# Reshaping a nanobody against NrdH-redoxin

The target is NrdH-redoxin from Bacillales: MSSSKKIVLWSRKGCQACQELKAFLAEKGYSYENVDVEGRDYLRDILELKYGVRHVPVVEIGSHGIYEGITDSDFARIERLLSGSERSGGES

The starting binder is a nanobody (VHH): QVQLVESGGALVQPGGSLRLSCAASGFTSSHTVTRWYRQAPGKEREWVAGINPKIGYIKYEDSVKGRFTISRDDARNTVYLQMNSLKPEDTAVYYCAKIELGFGYRFDGYWGQGTQVTVSS

Structure prediction before any mutation:
């Protein structure tokens, strides 16, 4: 379900952790933009620039250009940011 | 107003060194990356090096590794590119770019006007 928070999921084909995150987001009713990095090294370059990692999944949560990236599939942190965050995903 | 000004380009002999500067002003706080690019005559612009100070990340294009070093001076809001062991194939206009990294793969990029580096006897 679309809300004031936006979600981007960086993923690839054949990634079990990516499928688990997609299932989690769908179960909770959250819509997300999927960014498929399969065969697109330039997208992995962007992840490395932003977070210092080249692996997926990476979940980004935020609004109005203020966002956080979760690179370790921490479902509890993802849920906390989505369900309890009136703080726009971090004011850093 | 966002501004980027490169400086330090010059004519130098092969084996020589130069330090390029990229001075920035007018940027707001956010996730930002500074990247150096270069463009030789008749070729496409290519990436050379980049730095994301928020995460301590620095990366170099393979052909300049070990010869070029990117660094920063936070007090002057300036990023440097130290270029050692210069070769004729390093001849190019060098550009700095600031990239404000947005949500997903969205970003806003800002470019300087470039500074000419010429490596020739």
């Amino acid at each position: 379900m679309s809300s004031s928070k936006k979600i981007v999921l960086w993923s690839r084909k054949g990634c079990q952790a990516c499928q688990e995150l997609k299932a989690f987001l769908a179960e909770k009713g959250y819509s997300y933009e999927n960014v498929d990095v399969e065969g697109r090294d330039y997208l992995r370059d962007i992840l490395e620039l932003k977070y210092g990692v080249r692996h997926v999944p990476v979940v980004e949560i935020g609004s109005h250009g203020i966002y956080e990236g979760i690179t370790d599939s921490d479902f509890a942190r993802i849920e906390r940011l989505l369900s309890g965050s009136e703080r726009s995903g971090g004011e850093s | 107003q966002v501004q980027l000004v490169e400086s330090g380009g010059a004519l130098v002999q092969p084996g020589g060194s130069l330090r390029l500067s990229c001075a920035a002003s007018g940027f707001t706080s956010s996730h930002t990356v500074t990247r150096w690019y270069r463009q030789a005559p008749g070729k496409e612009r290519e990436w050379v090096a980049g730095i994301n100070p928020k995460i301590g990340y620095i990366k170099y294009e393979d052909s300049v590794k070990g010869r070029f070093t990117i660094s920063r001076d936070d007090a002057r809001n300036t990023v440097y590119l130290q270029m050692n062991s210069l070769k004729p194939e390093d001849t190019a206009v060098y550009y700095c770019a600031k990239i404000e990294l947005g949500f997903g793969y969205r970003f806003d990029g800002y470019w300087g006007q470039g500074t000419q580096v010429t490596v020739s006897s």

The target site has two neighbouring parts. A helix presents the nonpolar Leu43, Ile46 and Leu49 among Asp45, Glu48, Lys50 and Tyr51, while strands contribute Lys6, Val8, Trp10, Glu33, Val35, Glu60 and Tyr67. Residues are numbered sequentially along each chain, not by an antibody scheme.

All structures and outcomes here are computed predictions, and no binding was measured. Each candidate is built on the best design so far, called the template, and compared with it. Changes always refer to the binder, whose binding loops are CDR1, CDR2 and CDR3.

## CDR1 and CDR2 at the target helix

The first candidate combines p.His31Phe + p.Arg35Met + p.Asn52Glu. In the starting binder, His31 rests against target Tyr67, Arg35 grazes target Leu49, and Asn52 hydrogen-bonds to that leucine's backbone. The modelled interaction gets weaker, and the template stays. The candidate cannot be placed reliably, so its contacts are unknown. Glutamate may be a poor substitute for an amide beside the target backbone, but the three effects cannot be separated.

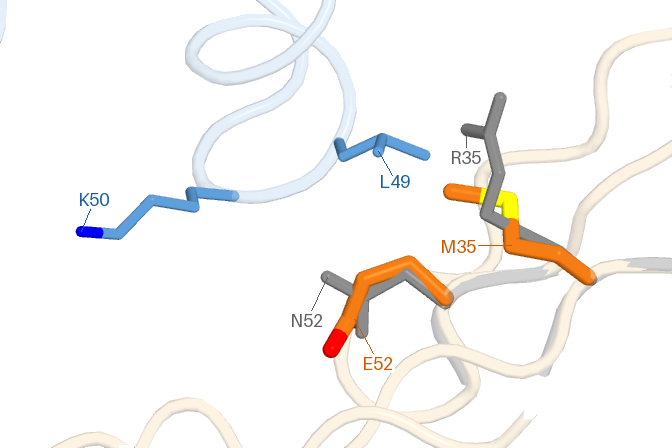
The p.Arg35Met + p.Asn52Glu changes are laid onto the template's pose near target Leu49 and Lys50, with old side chains gray, new ones orange and target residues blue. Dashes in these pictures mark polar contacts in a single prediction; the description keeps to bonds found in a majority of the models.

The change p.Val33Ala trims a side chain that lies against target Leu49. By the model, this candidate is less likely to bind. No dependable pose emerges, though the lost methyl groups may support the helix contact in this template.

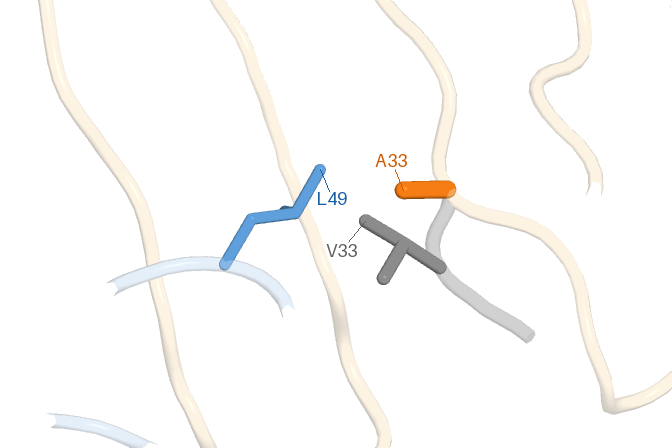
The p.Val33Ala change is shown beside target Leu49.

In CDR2, p.Tyr57Trp replaces a tyrosine that leans on target Glu48 and hydrogen-bonds to it. The modelled interaction is about as strong as before, so tyrosine stays. The tryptophan finds no consistent partner, while binder His31 gains a hydrogen bond to target Tyr67. The tyrosine's bond therefore seems dispensable here, or its loss is offset.

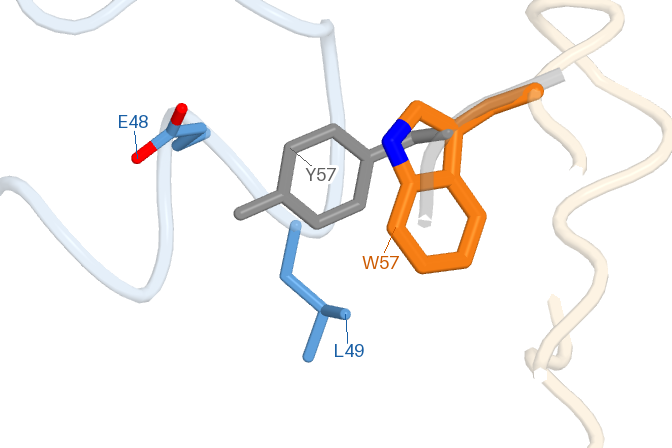
The p.Tyr57Trp change appears with target Glu48 and Leu49.

## The CDR3 tip between helix and strands

Binder Gly104 hydrogen-bonds through its backbone to target Lys50 and Glu60, and p.Gly104Ile gives it a branched side chain. The modelled interaction becomes much weaker. There is no trustworthy pose to inspect, but glycine fits tight spaces and backbone angles that isoleucine cannot, so crowding or loop strain is plausible.

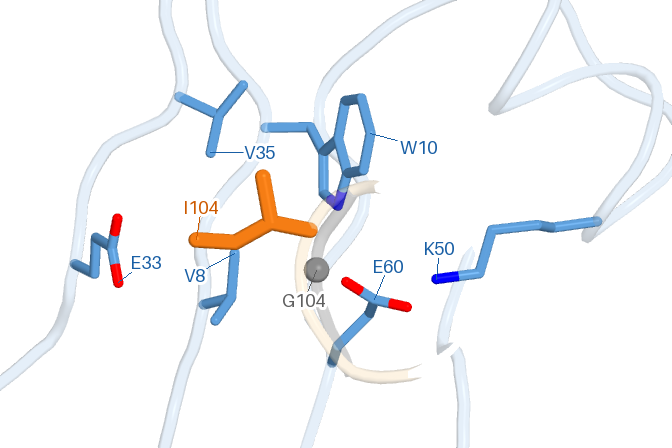
The p.Gly104Ile change is shown among target Val8, Trp10, Lys50 and Glu60.

Next door, p.Phe103Thr removes a ring that lies across target Lys6, Ile7, Val8, Glu60, Ile61 and Tyr67. Binding is less likely, by the model. The candidate's placement is uncertain, but a small, partly polar threonine probably cannot cover the same stretch of strands.

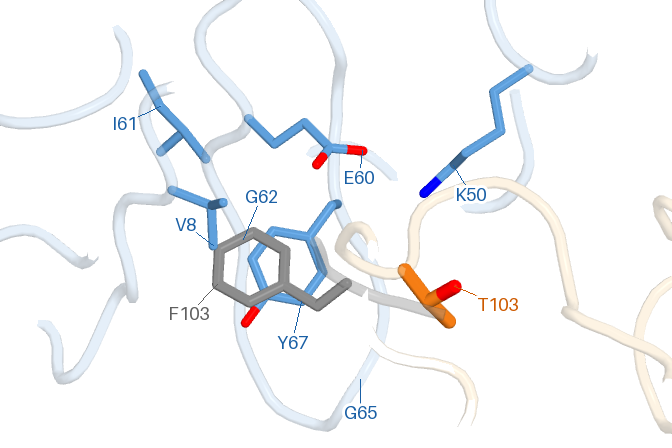
The p.Phe103Thr change appears with target Val8, Glu60, Ile61 and Tyr67.

With p.Gly104Tyr, an aromatic residue replaces the glycine whose backbone bonds to target Lys50 and Glu60. The result is a far weaker modelled interaction, without a settled pose. As with isoleucine, this template's loop may struggle to accommodate the bulk.

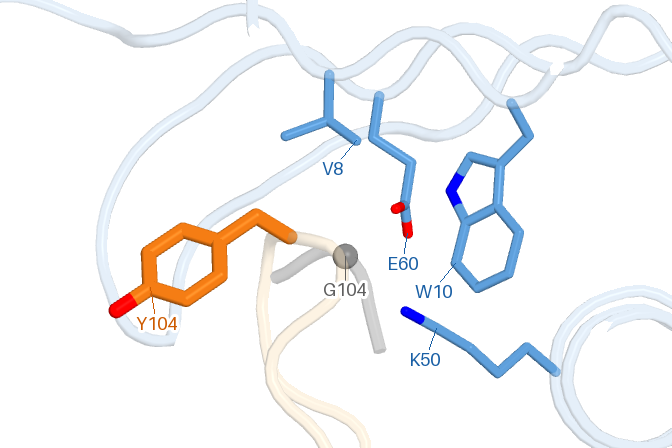
Target Val8, Trp10, Lys50 and Glu60 are drawn around p.Gly104Tyr.

The change p.Leu101Glu alters a residue that nestles against target Leu49 and Lys50 and bonds through its backbone to target Tyr67. The model makes this candidate much less likely to bind and gives it no clear placement. Although a lysine is nearby, stripping water from a carboxylate at this largely nonpolar contact probably costs more than charge pairing could repay.

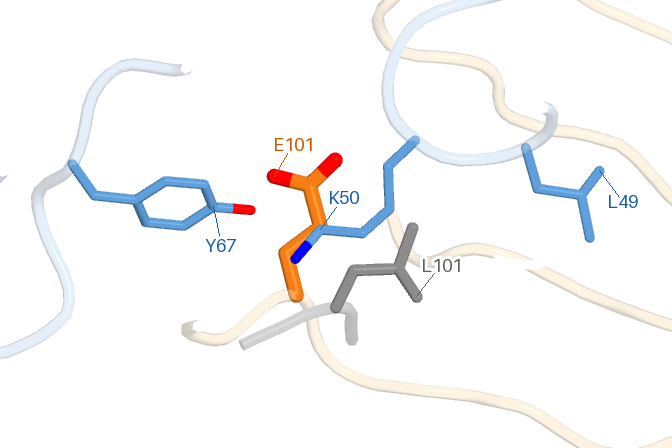
The p.Leu101Glu change is shown with target Leu49, Lys50 and Tyr67.

## The flanks at target Val35 and Leu49

Still on the starting design, p.Tyr105Pro + p.Arg106Asn + p.Gly109Phe rewrites the later part of CDR3. Binder Tyr105 touches target Trp10, Val35 and Leu43, binder Arg106 forms a salt bridge with target Glu33, and binder Gly109 has no lasting contact. The modelled interaction gets stronger, and this candidate becomes the template.

The proline still touches target Trp10 and Val35, but neither the asparagine nor the new phenylalanine has a steady partner. Binder His31 gains hydrogen bonds to target Tyr67 and the Lys50 backbone, while binder Phe103 loses target Ile7. The local contacts do not explain the gain. A differently shaped or stiffer loop might, though no single change can take the credit.

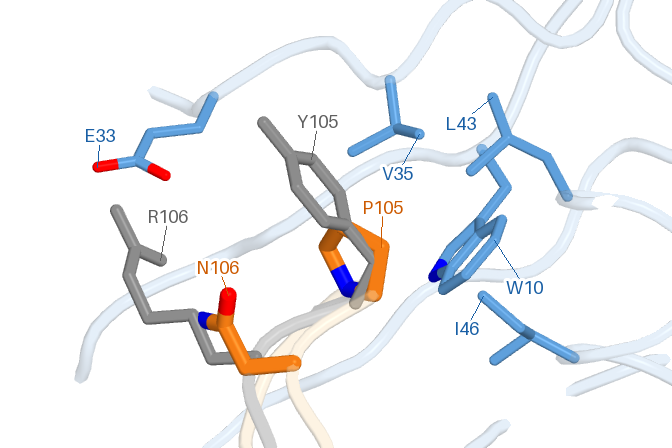
The p.Tyr105Pro + p.Arg106Asn changes appear with target Trp10, Glu33, Val35 and Leu43.

On this new template, p.Val33Ala again shortens the valine beside target Leu49. This time binding becomes more likely, by the model, and the change is carried forward. Alanine still touches the leucine. Binder Arg35 gains a salt bridge with target Asp45, and binder Ile55 and Tyr57 reach target Lys50 and Leu49, respectively, although binder His31 and Gly102 give up some contacts. A smaller residue may let the helix settle differently, a benefit that apparently depends on the altered CDR3.

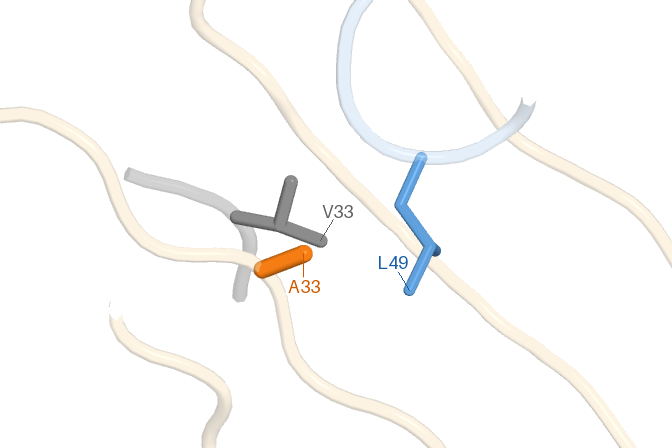
Target Leu49 is drawn next to p.Val33Ala.

## CDR3 along the target strands

The change p.Gly102Pro restricts a flexible residue whose backbone bonds to target Lys50. Modelled strength is essentially unchanged, and the template keeps glycine. Proline preserves the bond, suggesting that this position does not need glycine's freedom. Shifts elsewhere may cancel out: binder Phe103 regains target Ile7, for example, while the salt bridge to target Asp45 disappears.

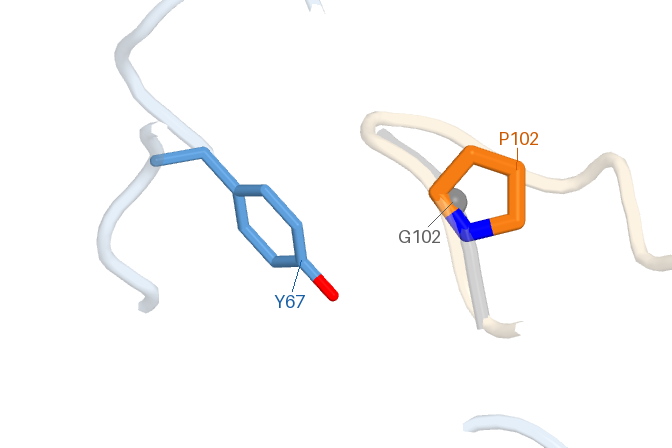
The p.Gly102Pro change is shown near target Tyr67.

With p.Phe103Ser, a small polar residue replaces the ring now covering target Lys6, Val8, Glu60, Ile61, Gly62 and Tyr67. The modelled interaction weakens sharply. Serine hydrogen-bonds to target Lys6 and touches Tyr67 but leaves the rest of the patch, and the bridge to target Asp45 is also lost. Together with the threonine result, this suggests that broad coverage matters more here than an added hydrogen bond.

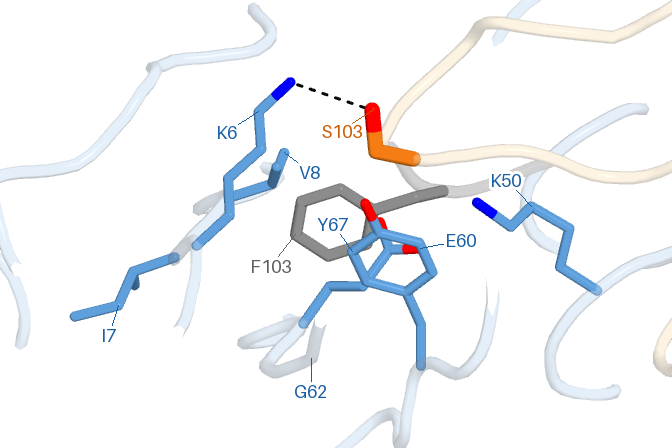
The p.Phe103Ser change appears with target Lys6, Val8, Glu60 and Tyr67.

Binder Pro105, which in this template touches target Val35, is replaced in p.Pro105Met. A stronger modelled interaction results, and methionine joins the template. It keeps target Val35 and extends to Leu43, while binder Phe103 recovers target Ile7. A long, flexible, nonpolar side chain seems well suited to spanning strand and helix. The original tyrosine also reached both, so reach alone may not be the whole explanation.

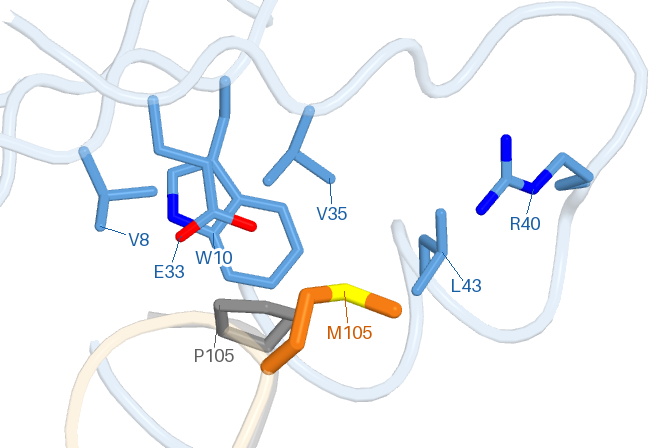
The p.Pro105Met change is shown among target Trp10, Val35 and Leu43.

## The helix face and its neighbours

The next candidate is p.Lys59Tyr + p.Gly102Ile + p.Phe107Leu. The lysine forms a salt bridge with target Glu48, the glycine backbone bonds to target Lys50, and the phenylalanine sits on target Leu43 and Ile46. By the model, binding is far less likely.

The new tyrosine touches target Leu49 and makes no bridge, and the leucine retains only target Ile46. The isoleucine keeps the backbone bond and meets target His64. Losing both a charge pair and nonpolar cover on the helix could explain the drop, but none of these changes is tested alone.

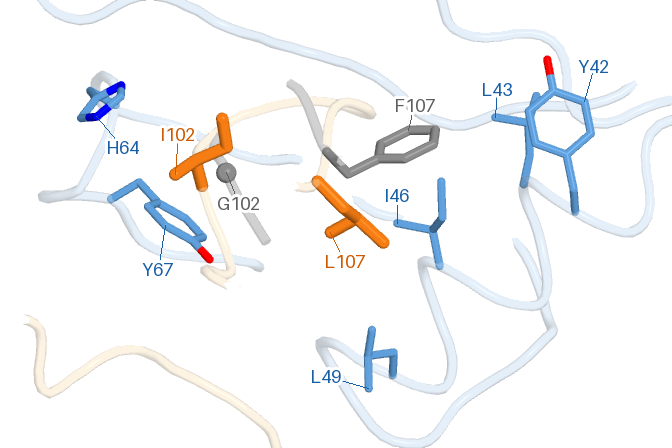
The p.Gly102Ile + p.Phe107Leu changes appear with target Leu43, Ile46 and His64.

The change p.Tyr57Ser removes a ring that now rests on target Glu48 and Leu49. The modelled interaction gets much weaker. Serine makes no stable contact, binder Ile55 leaves target Tyr51, and binder Leu101 loses its backbone bond to target Tyr67. Since tryptophan was tolerated on the starting template even without steady contact, aromatic bulk here may help by supporting the surrounding interface.

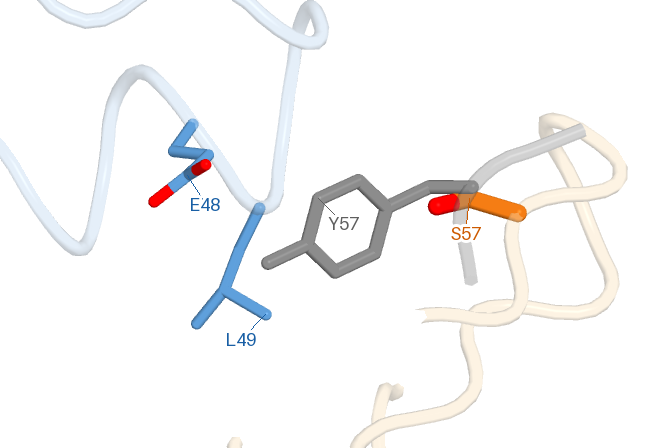
Target Glu48 and Leu49 are drawn beside p.Tyr57Ser.

Another candidate carries p.Leu101Phe + p.Met105Pro + p.Asp108Asn. The leucine contacts target Ile46, Leu49 and Lys50 and bonds through its backbone to Tyr67. The methionine spans target Val35 and Leu43, and the aspartate has no regular partner. This combination is less likely to bind, by the model.

Phenylalanine keeps the helix contacts but loses the backbone bond, proline trades target Leu43 for Trp10, and asparagine remains unengaged. The bridge to target Asp45 also goes. Undoing the methionine gain probably contributes, though its share is unknown.

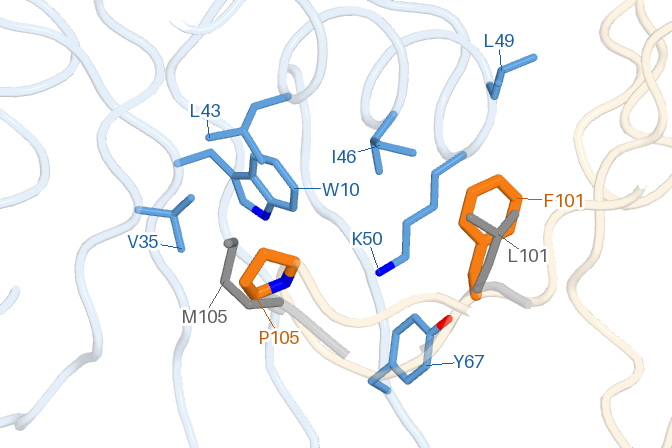
The p.Leu101Phe + p.Met105Pro changes are shown with target Trp10, Val35, Leu43, Leu49 and Tyr67.

## The strand surface and the rim

On the template carrying Ala33 and Met105, p.Gly104Tyr again replaces the glycine bonded to target Lys50 and Glu60. The modelled interaction weakens, though less severely than on the starting design. Tyrosine keeps the backbone bonds, touches target Val8, Glu33 and Val35, and hydrogen-bonds to Glu33, while binder Phe103 loses target Ile7. These contacts do not readily explain the decline, but strain from fitting a side chain here would agree with every change tried at this position.

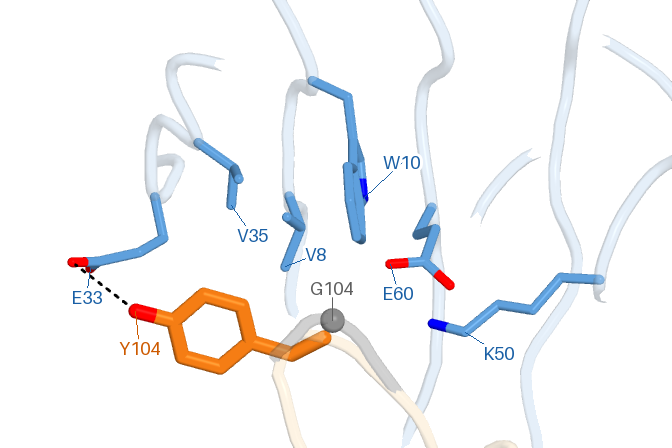
The p.Gly104Tyr change appears among target Val8, Glu33, Val35, Lys50 and Glu60.

The combination p.His31Asn + p.Ala33Val + p.Met105Pro alters the histidine bonded to target Tyr67, the alanine on target Leu49, and the methionine on target Val35 and Leu43. Binding becomes much less likely, by the model. Asparagine and valine keep their predecessors' partners, but proline and binder Phe107 both miss target Leu43. The bridge to target Asp45 and binder Ile55's contact with target Lys50 vanish too. Reversing two earlier gains is a likely cause, with the asparagine's role unresolved.

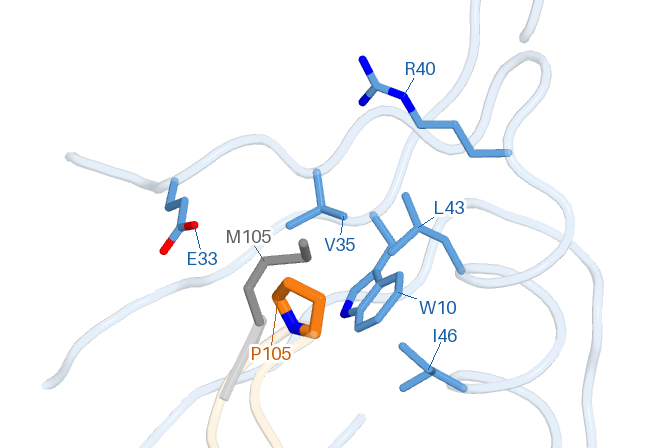
The p.Met105Pro change is shown with target Trp10, Val35, Leu43 and Ile46.

With p.Gly102Asp, a charged residue replaces the glycine whose backbone bonds to target Lys50. The modelled interaction holds about level, and the template stays. Aspartate keeps that bond and adds hydrogen bonds to target His64 and the Gly65 backbone, while binder Leu101 loses its bond to target Tyr67. The new bonds may only repay that loss and the cost of displacing water.

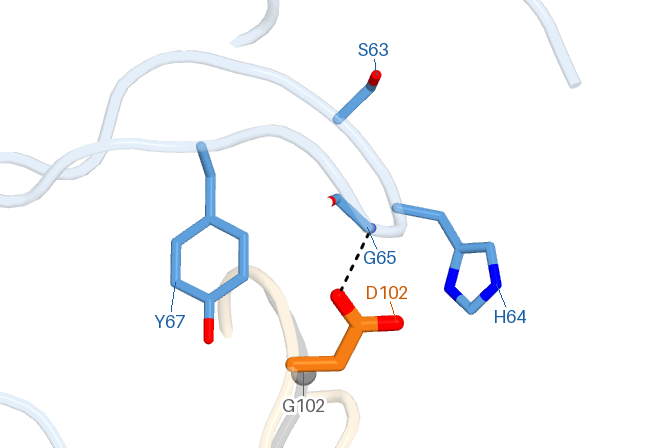
The p.Gly102Asp change appears near target His64, Gly65 and Tyr67.

## The whole interface

The best design carries p.Val33Ala + p.Tyr105Met + p.Arg106Asn + p.Gly109Phe. Its modelled interaction is far stronger than the starting design's, and its interface is predicted with confidence.

Its sequence is: QVQLVESGGALVQPGGSLRLSCAASGFTSSHTATRWYRQAPGKEREWVAGINPKIGYIKYEDSVKGRFTISRDDARNTVYLQMNSLKPEDTAVYYCAKIELGFGMNFDFYWGQGTQVTVSS

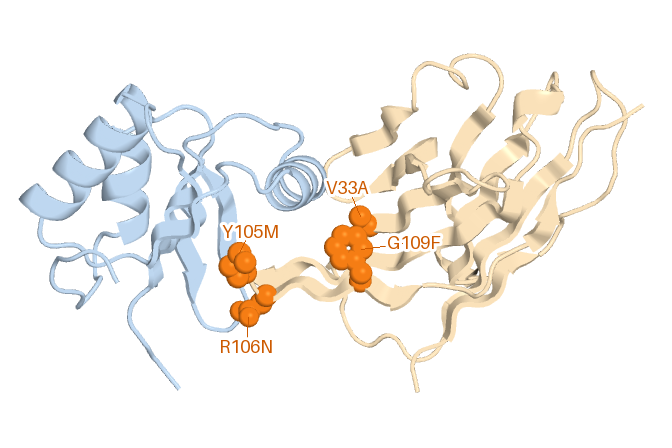
The whole complex shows the target in pale blue and the binder in pale orange, with side chains that differ from the start as orange spheres.

The predictions favor a largely nonpolar CDR3 spanning the target's helix and strands. Binder Phe103 supplies a broad ring over the strands, and Met105 links target Val35 to Leu43. Binder Leu101, Phe107 and Phe109 cover the helix around target Ile46. The binder backbone at positions 102 and 104 bonds to target Lys50, with 104 also reaching target Glu60. Position 104 does best as glycine, whereas 102 accepts proline or aspartate without benefit.

Around target Leu49, the model prefers an aromatic residue at binder position 57 and, once CDR3 is altered, a small alanine at 33. Binder Arg35 and Lys59 pair with target Asp45 and Glu48, and binder Asn52 bonds to the helix backbone, although these three were changed only in combinations.

The predictions argue against bulk at binder position 104, a negative charge at 101, and small polar residues at 103 or 57. They favor keeping the nonpolar surfaces covered over adding hydrogen bonds at the rim.